# Design review: an antibody Fv against a secreted protein

Target, a secreted protein or one domain of it: MVTDQPVAVLPPAADGGRRVRIGGRYVGIAYGLLDVAAFVQEAGLQDWDEMDVVQSSLIDWQGGGPEAWGT

Starting Fv, numbered sequentially along the heavy (H:) and light (L:) chains: VH: QVQLVQSGAEVRKPGASVTVSCKTSGYTFTDYEIVWVRQAPGQGLEWMGVIDLDIGVTYFAQKFKGRVTLTRDTSTSTVFMELSSLRSDDTAIYYCARLPAGIRLFRGGNVEDFWGQGTLVTVSS VL: DIVMTQSPLSLPVTPGEAASISCRSSQSLLSLLGVTFLDWYLQKPGQSPQLLIYLVSNRATGVPHRFSGSGSGTEFTLKISRVEAEDVGVYYCMQDLKSPTFGQGTKVEIK

Folding the sequences together gives this model.
């Protein structure tokens, strides 16, 4: 991660999900926007939904935007 | 049960390359990343880079960009660190590590790190 | 790069006494998510490093309660309430808000 954005969503993997990093830490695998929202809320932000995930400048989408899920 | 076992010590001349391997066991290889850290004799720790072991995404400290290559072999659960264009000040112990991951980091839960035993690389003329 | 500065660099202690190590970063380690990315590592003599404290104040598994971390922004402290002989080694703070960097290390030894 060479970004100042605190959340990174890695490119889709063969298992159909996207690895998520918060800061320098892997936090888990997301299979959709709601999973990303859940990770962000566990890390301290409140009341996030799918629209917040899509629109937020805090998230660096790598190798595919918020619409790219699965293979 | 988690183990990271590194390859043995290496001696090289300036300008050469070296590869250090880090074989992992006791966990699902692709679930974690591997970080590389080095320590020159009598000196502190220096972070070098990290590799994601599922899709192979890498990141390197600026000092090492262009000289360090990280690769993995999923079939043998092994990570490789190659350092090229060696200089005498690259003499150091090189460590691989599996640092804590998962959302429980942010809940203050129990976490563990695992380190290889270190590999001494000596660069001398 | 974020520069991490530790003090003192050498800390001789008597067993049973408290010890305190400071770490200062060249910029705030507080992320936009409200999480502060500061860890502490211990490297005992002849050993690989080991995680001691993560995210400022959380002890890694198996770390005795005599170790505590605190701080915010750019200033952080690791405390050992009663130093034991097994606590000797070099202590490093590390940030991974951005490209990770370590402090210079603080060598704790029994006097």
């Amino acid at each position: 991660m060479v970004t100042d954005q605190p959340v990174a969503v890695l490119p889709p993997a063969a298992d159909g999900g996207r690895r998520v990093r918060i800061g320098g830490r892997y936090v888990g695998i997301a299979y959709g926007l709601l999973d990303v929202a859940a990770f962000v809320q566990e890390a301290g932000l409140q009341d996030w939904d799918e629209m917040d995930v899509v629109q937020s400048s805090l998230i660096d989408w790598q190798g595919g935007g918020p619409e790219a899920w699965g293979t | 049960q988690v183990q990271l076992v590194q390859s043995g010590a290496e001696v090289r001349k300036p300008g050469a390359s070296v590869t250090v391997s880090c074989k992992t066991s006791g966990y699902t290889f692709t679930d974690y990343e591997i970080v590389w850290v080095r320590q020159a004799p009598g000196q502190g720790l220096e972070w070098m880079g990290v590799i994601d072991l599922d899709i192979g995404v890498t990141y390197f400290a600026q000092k090492f960009k262009g000289r360090v290559t990280l690769t993995r072999d999923t079939s043998t659960s092994t990570v490789f660190m190659e350092l090229s264009s060696l200089r005498s000040d690259d003499t150091a112990i090189y460590y691989c590590a599996r640092l804590p991951a998962g959302i429980r980091l942010f809940r203050g839960g129990n976490v563990e790190d695992f380190w290889g035993q270190g590999t001494l690389v000596t660069v001398s003329s | 790069d974020i520069v991490m500065t530790q003090s003192p660099l050498s800390l001789p202690v008597t067993p049973g006494e408290a010890a305190s190590i400071s770490c200062r970063s060249s910029q705030s380690l507080l992320s936009l998510l409200g999480v502060t990315f500061l860890d502490w590592y211990l490297q005992k003599p002849g050993q690989s490093p080991q995680l001691l404290i993560y995210l400022v104040s959380n002890r890694a598994t198996g770390v005795p309660h005599r170790f505590s971390g605190s701080g915010s922004g750019t200033e952080f402290t690791l405390k050992i309430s009663r130093v034991e002989a097994e606590d000797v080694g070099v202590y490093y703070c590390m940030q991974d808000l951005k490209s990770p960097t370590f402090g210079q290390g603080t060598k704790v030894e029994i006097k």

All structures and binding effects described here came from computational prediction, not laboratory measurement.

## H:p.Asp52Glu + L:p.Leu32Glu

H:Asp52, in CDR-H2, lay against target Leu10, and L:Leu32, in CDR-L1, against target Leu58 (unprefixed residues are the target's throughout). The mutant was predicted to grip the target more firmly than the starting design and became the incumbent.

Both contacts survived, and H:Glu52 added a salt bridge to Arg19. Its extra methylene probably brought the carboxylate within reach, although neither mutation was tested alone.

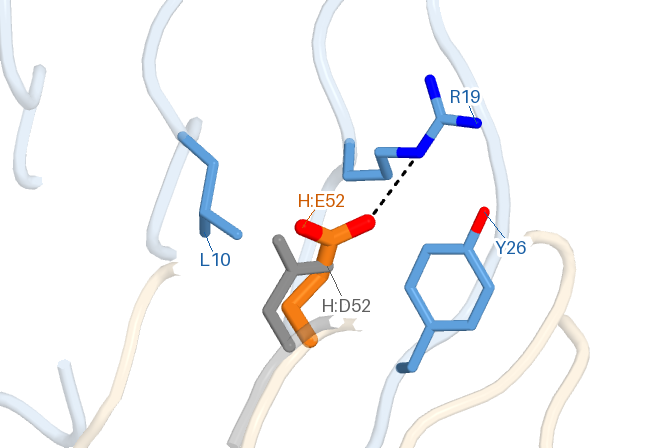
H:p.Asp52Glu, with the old side chain gray, the new one orange, and target Leu10, Arg19 and Tyr26 blue. These views use one predicted model apiece and draw its polar contacts as dashes; only those that persist from model to model count as bonds in the text.

## H:p.Asp31Asn + H:p.Ile103Phe + H:p.Leu105Glu + L:p.Val35Ser

H:Asp31 grazed Tyr26 and L:Val35 grazed Ala43. In CDR-H3, H:Ile103 contacted Val27, Phe39 and Glu42, with a backbone hydrogen bond to Val27, while H:Leu105 rested on Arg25. This mutant outperformed the incumbent in the prediction and replaced it.

The pose shifted. H:Phe103 covered Ile22, Val27, Glu42 and Ala43 without the backbone bond, taking over a patch that H:Phe106 vacated. H:Asn31 gained a backbone hydrogen bond with Tyr26, L:Ser35 bonded to the Ala43 backbone, and H:Glu105 had no lasting contact. Aromatic packing and the new hydrogen bonds may both have helped.

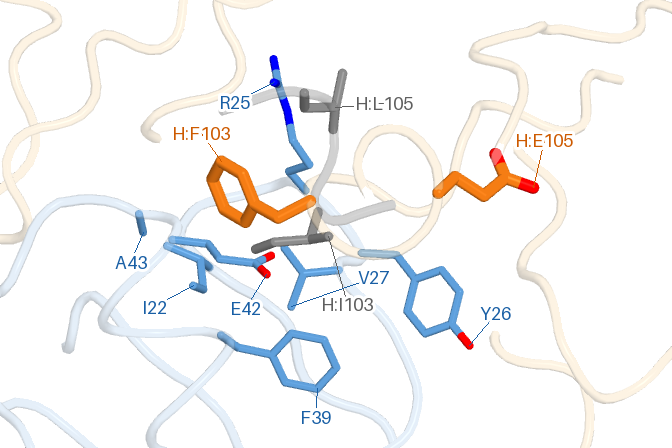
H:p.Ile103Phe + H:p.Leu105Glu near target Ile22, Arg25, Val27, Phe39, Glu42 and Ala43.

## H:p.Gly102Glu + L:p.Leu55Phe

H:Gly102 made a backbone hydrogen bond with Tyr26, on a target strand, and L:Leu55 in CDR-L2 touched Arg25. Predicted binding deteriorated sharply, so the incumbent stayed.

L:Phe55 still touched Arg25. H:Glu102 formed a salt bridge with that arginine but lost the backbone bond, suggesting that a side chain here obstructed close approach to the strand.

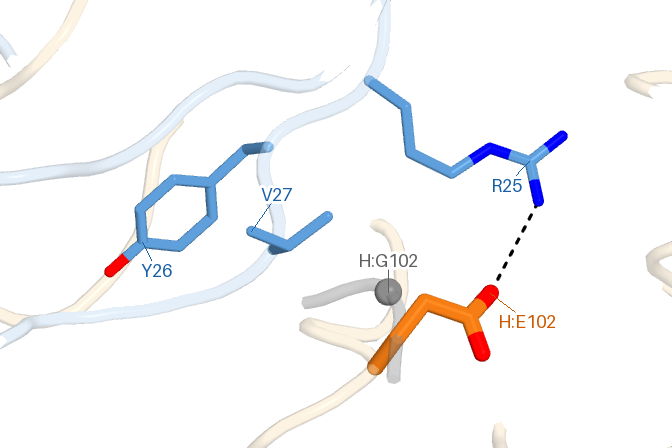
H:p.Gly102Glu beside target Arg25, Tyr26 and Val27.

## H:p.Asp54Gln + H:p.Phe106Tyr

H:Asp54 touched Ala13 and formed a salt bridge with Arg19, but sat near the like-charged Asp15. H:Phe106 no longer had a stable contact. The pair yielded a binder expected to hold the target more firmly, and it became the incumbent.

H:Gln54 lay against Ala13 and Arg19, while H:Tyr106 hydrogen-bonded to Arg25, which L:Leu55 released. Relief of repulsion and the new hydroxyl plausibly outweighed the lost salt bridge.

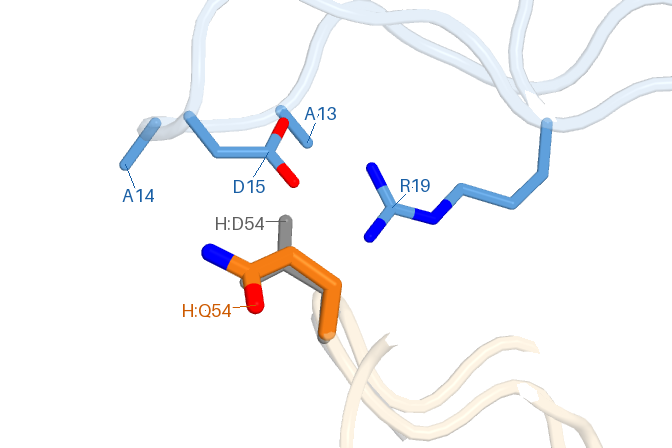
H:p.Asp54Gln among target Ala13, Ala14, Asp15 and Arg19.

## H:p.Phe103Tyr + L:p.Leu97Phe

H:Phe103 spanned Ile22, Val27, Glu42 and Ala43, while L:Leu97 in CDR-L3 brushed Gly23 and Gly24. The mutant's modelled performance fell below the incumbent's, and it was dropped.

L:Phe97 remained peripheral, and H:Tyr103 lost Ile22 and Ala43. A hydroxyl probably suited this nonpolar spot between strand and helix poorly.

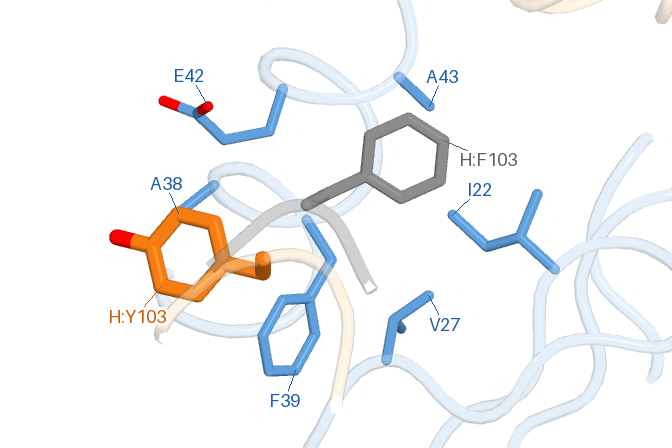
H:p.Phe103Tyr with target Ile22, Val27, Ala38, Phe39, Glu42 and Ala43.

## H:p.Ile55Val + H:p.Arg107Ser

H:Ile55 rested on the target loop at Pro11 and Ala13. H:Arg107 touched Glu42, though its original salt bridge had gone. Computed binding improved, making this the incumbent.

H:Val55 kept the same partners, and H:Ser107 made no persistent contact. The contacts did not explain the gain.

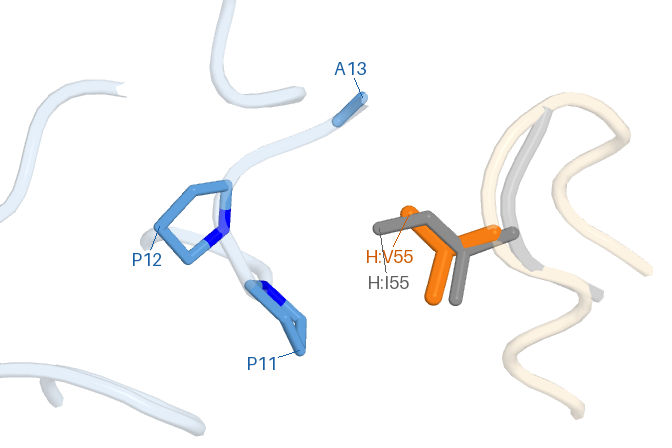
H:p.Ile55Val against target Pro11, Pro12 and Ala13.

## H:p.Glu33Thr + H:p.Tyr106Phe + L:p.Gly34His + L:p.Asp39Asn

H:Glu33 in CDR-H1 paired with Arg21 and touched Tyr26. H:Tyr106 hydrogen-bonded to Arg25, L:Asp39 formed a salt bridge with it, and L:Gly34 skimmed Ala43. The mutant was predicted to grip far less firmly than the incumbent and was discarded.

It could not be placed reliably on the target. Stripping polar partners from both arginines was a plausible cause, but the individual effects were unresolved.

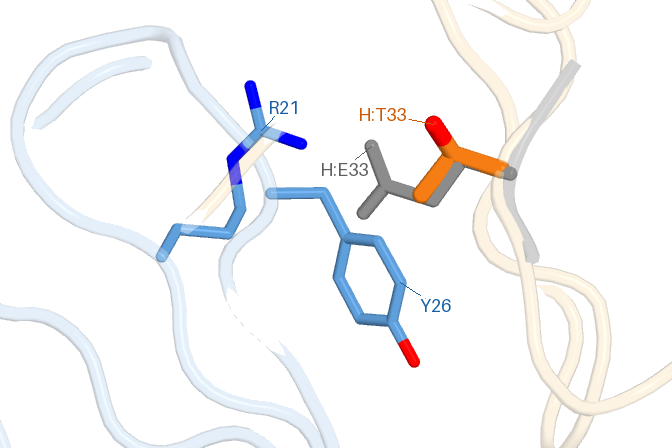
H:p.Glu33Thr laid onto the incumbent's pose, with target Arg21 and Tyr26.

## H:p.Glu33Ile + H:p.Gln54Trp

H:Glu33 engaged Arg21 and Tyr26, while H:Gln54 nestled among Ala13, Asp15 and Arg19. This mutant performed far worse than the incumbent in the prediction and was set aside.

The pose was too uncertain to assign contacts. Isoleucine could not supply the salt bridge, and tryptophan may have crowded the target loop.

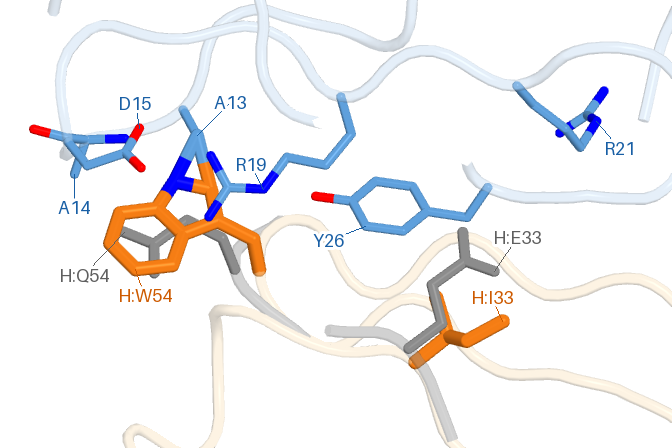
H:p.Gln54Trp + H:p.Glu33Ile with target Ala13, Asp15, Arg19, Arg21 and Tyr26.

## H:p.Gln54Glu + H:p.Phe103Leu + H:p.Arg104Gly + H:p.Tyr106Leu

H:Gln54 bordered Ala13, Asp15 and Arg19, H:Phe103 covered the Ile22 patch, and H:Tyr106 bonded to Arg25. H:Arg104 lay on helical Phe39 and paired with Glu42. Predicted binding deteriorated, and the incumbent remained.

H:Glu54 put negative charge back near Asp15, H:Leu103 missed Ile22, H:Gly104 only grazed Glu42, and H:Leu106 disengaged. New backbone bonds, H:Gly102 to Val27 and L:Leu33 to Gly44, apparently did not compensate.

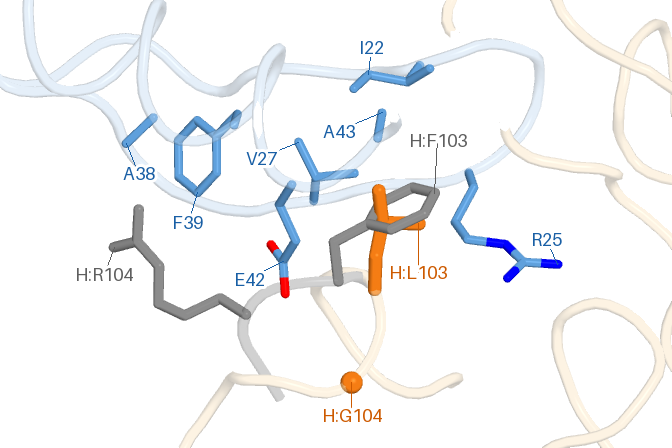
H:p.Phe103Leu + H:p.Arg104Gly near target Ile22, Val27, Phe39, Glu42 and Ala43.

## H:p.Val55Ile + H:p.Phe103Ile

Both mutations restored starting residues. H:Val55 had touched Pro11 and Ala13, and H:Phe103 had touched Ile22, Val27, Glu42 and Ala43. The resulting binder's modelled grip was far weaker than the incumbent's, and it was not kept.

H:Ile55 retained its partners, whereas H:Ile103 merely brushed Val27. This pointed to H:103 as the likelier cause: the branched side chain seemed unable to replace the ring in the evolved loop.

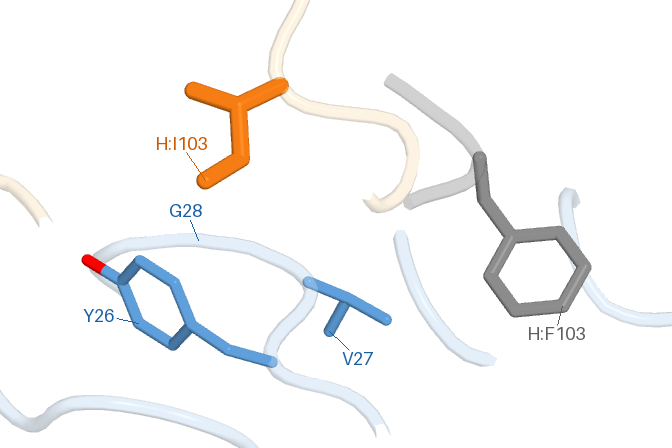
H:p.Phe103Ile, with the old binder laid onto the new pose, beside target Tyr26, Val27 and Gly28.

## H:p.Arg104Phe + L:p.Glu32Leu

H:Arg104 engaged Phe39 and Glu42, and L:Glu32 by now rested on Pro6. The mutant was predicted to perform far worse, leaving the incumbent in place.

L:Leu32 touched Pro6 and Leu58. H:Phe104 contacted Glu42 but could not pair with its charge, and the H:Tyr106 bond to Arg25 disappeared. Losing the salt bridge may have unsettled CDR-H3.

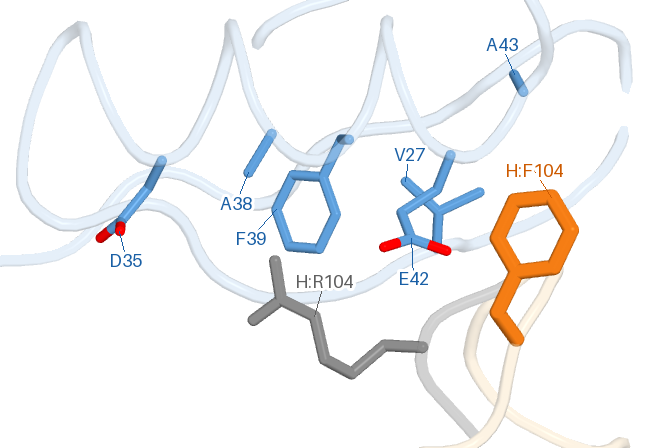
H:p.Arg104Phe near target Asp35, Ala38, Phe39, Glu42 and Ala43.

## H:p.Glu52Ile + H:p.Phe103Leu

H:Glu52 touched Leu10 and paired with Arg19, while H:Phe103 occupied the patch around Ile22 and Val27. Computed binding deteriorated greatly, and neither mutation was retained.

No dependable pose emerged. H:Leu103 had appeared in an earlier mutant that still docked, which cast suspicion on the lost H:52 carboxylate without isolating it.

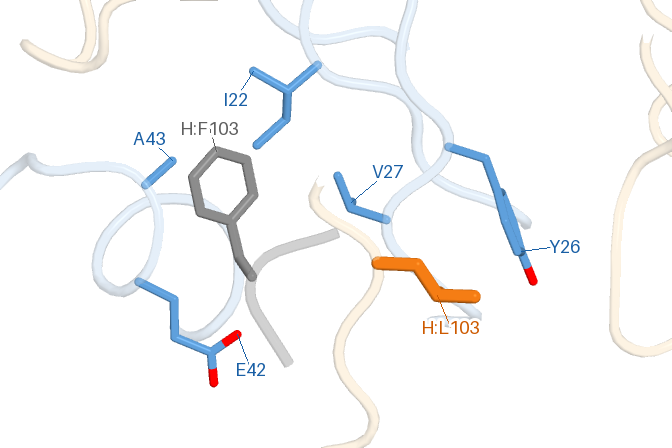
H:p.Phe103Leu laid onto the incumbent's pose, with target Ile22, Tyr26, Val27, Glu42 and Ala43.

## H:p.Glu52Asp + H:p.Gln54Tyr + H:p.Val55Phe + H:p.Ala101Tyr

H:Glu52, H:Gln54 and H:Val55 together lined Leu10, Pro11, Ala13, Asp15 and Arg19. H:Ala101 sat against Tyr26 and Val27. These mutations yielded a binder expected to grip far less firmly, so the incumbent stood.

Its position on the target was unresolved. The aromatic rings may have overfilled close-fitting sites, and the shorter aspartate may have fallen short of Arg19.

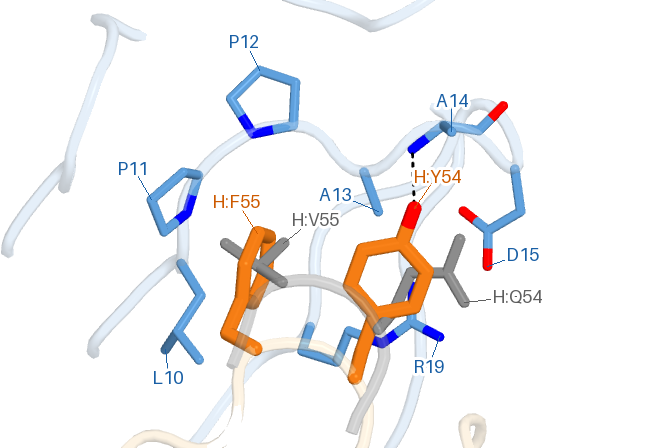
H:p.Gln54Tyr + H:p.Val55Phe along target Leu10 to Asp15, with Arg19.

## H:p.Glu33Ile + H:p.Gly102Leu

H:Glu33 paired with Arg21, and both it and H:Gly102 engaged Tyr26, the glycine through its backbone. Modelled performance was far below the incumbent's, and the mutant was dropped.

H:Ile33 kept Tyr26 but lost the salt bridge. H:Leu102 leaned on Arg25 and forfeited the backbone bond, as glutamate had, and H:Tyr106 lost its hydrogen bond. Chemically opposite replacements thus behaved alike at H:102, suggesting a lack of room.

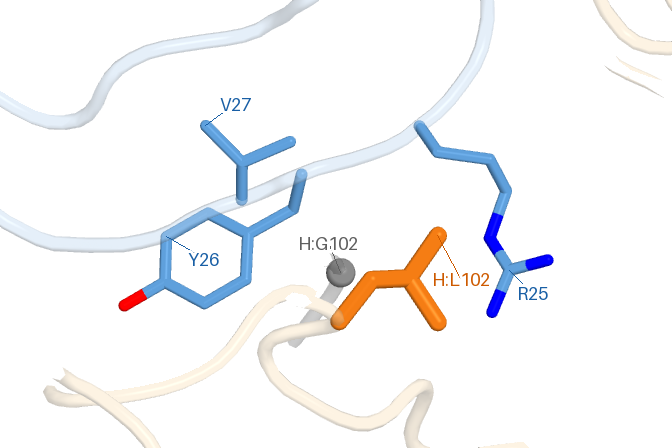
H:p.Gly102Leu beside target Arg25, Tyr26 and Val27.

## H:p.Tyr32Gly + H:p.Phe103Met

H:Tyr32 in CDR-H1 only skimmed Tyr26, while H:Phe103 contacted Ile22, Val27, Glu42 and Ala43. Predicted binding deteriorated steeply, and the incumbent was kept.

Both new residues preserved those contacts, but the hydrogen bonds from H:Asn31 to Tyr26 and H:Tyr106 to Arg25 vanished. Glycine may have loosened CDR-H1, or flexible methionine may have braced CDR-H3 less well than a ring.

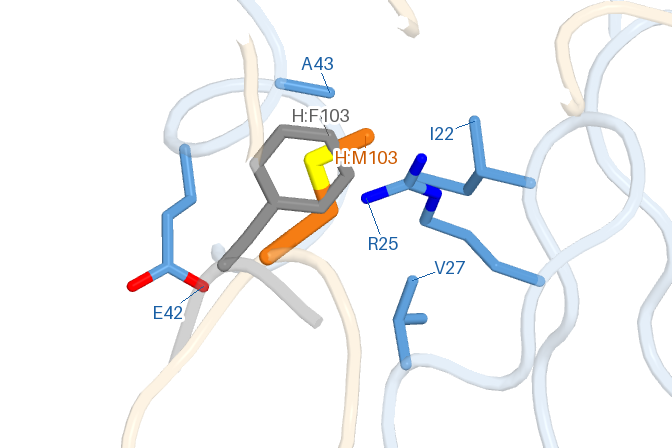
H:p.Phe103Met among target Ile22, Arg25, Val27, Glu42 and Ala43.

## H:p.Thr58Phe + H:p.Arg104Val

H:Thr58 in CDR-H2 shared a backbone hydrogen bond with Met1, and H:Arg104 engaged Phe39 and Glu42. The mutant was predicted to hold the target far less firmly than the incumbent and was discarded.

Neither replacement kept a stable contact, and H:Val55, H:Ala101 and H:Tyr106 also lost interactions. As with the other H:104 replacements, the missing salt bridge probably contributed.

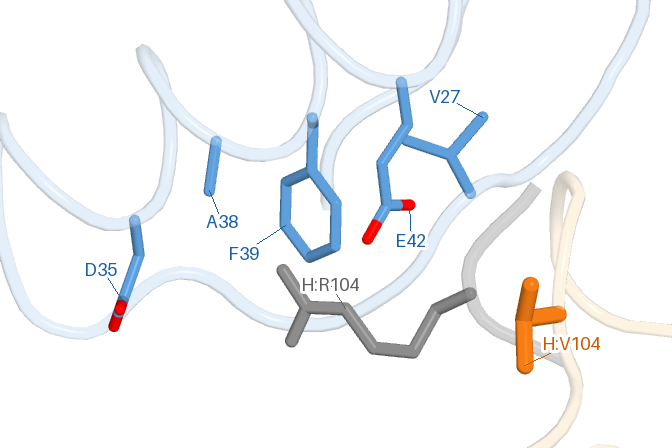
H:p.Arg104Val near target Val27, Asp35, Ala38, Phe39 and Glu42.

## The resulting design

The best design was the incumbent established by H:p.Ile55Val + H:p.Arg107Ser. It also carried H:p.Asp31Asn + H:p.Asp52Glu + H:p.Asp54Gln + H:p.Ile103Phe + H:p.Leu105Glu + H:p.Phe106Tyr + L:p.Leu32Glu + L:p.Val35Ser. It was predicted to bind far better than the starting Fv, with a confidently modelled interface.

Final sequence: VH: QVQLVQSGAEVRKPGASVTVSCKTSGYTFTNYEIVWVRQAPGQGLEWMGVIELQVGVTYFAQKFKGRVTLTRDTSTSTVFMELSSLRSDDTAIYYCARLPAGFREYSGGNVEDFWGQGTLVTVSS VL: DIVMTQSPLSLPVTPGEAASISCRSSQSLLSELGSTFLDWYLQKPGQSPQLLIYLVSNRATGVPHRFSGSGSGTEFTLKISRVEAEDVGVYYCMQDLKSPTFGQGTKVEIK

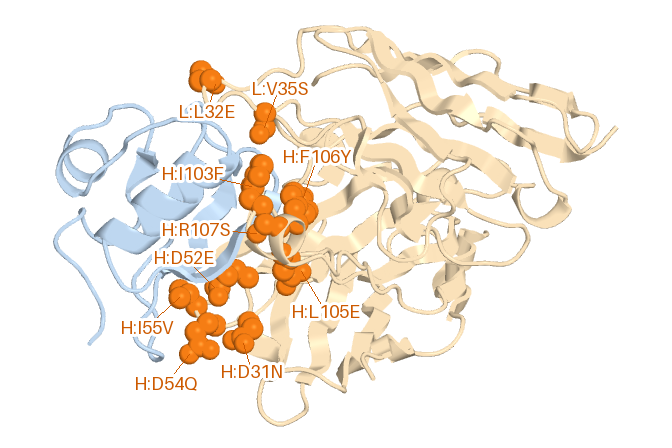
The final complex, with the target pale blue, the binder pale orange and side chains differing from the start as orange spheres.

## What the predictions favored

Mutations always came in groups, so these preferences are inferences. The predictions favored acidic partners for the target's strand arginines: H:Glu52 for Arg19, H:Glu33 for Arg21, and L:Asp39 and L:Asp96 for Arg25, supported by the H:Tyr106 hydroxyl. Helical Glu42 called for the opposite charge, supplied by H:Arg104.

The nonpolar patch at Ile22, Val27 and Ala43 was best served by phenylalanine at H:103. Alongside it, the unmutated L:Leu33 contacted Pro6, Val7, Ile22, Val40, Ala43 and Leu45, and small, polar L:Ser35 bonded to the Ala43 backbone. Tyr26 suited close backbone pairing with H:Gly102, and the Pro11 to Asp15 loop suited neutral H:Gln54 and compact H:Val55.

The predictions argued against any side chain at H:102, a hydroxyl or aliphatic replacement at H:103, an acid at H:54 beside Asp15, bulky aromatics in CDR-H2, and neutral replacements for H:Glu33, H:Glu52 or H:Arg104.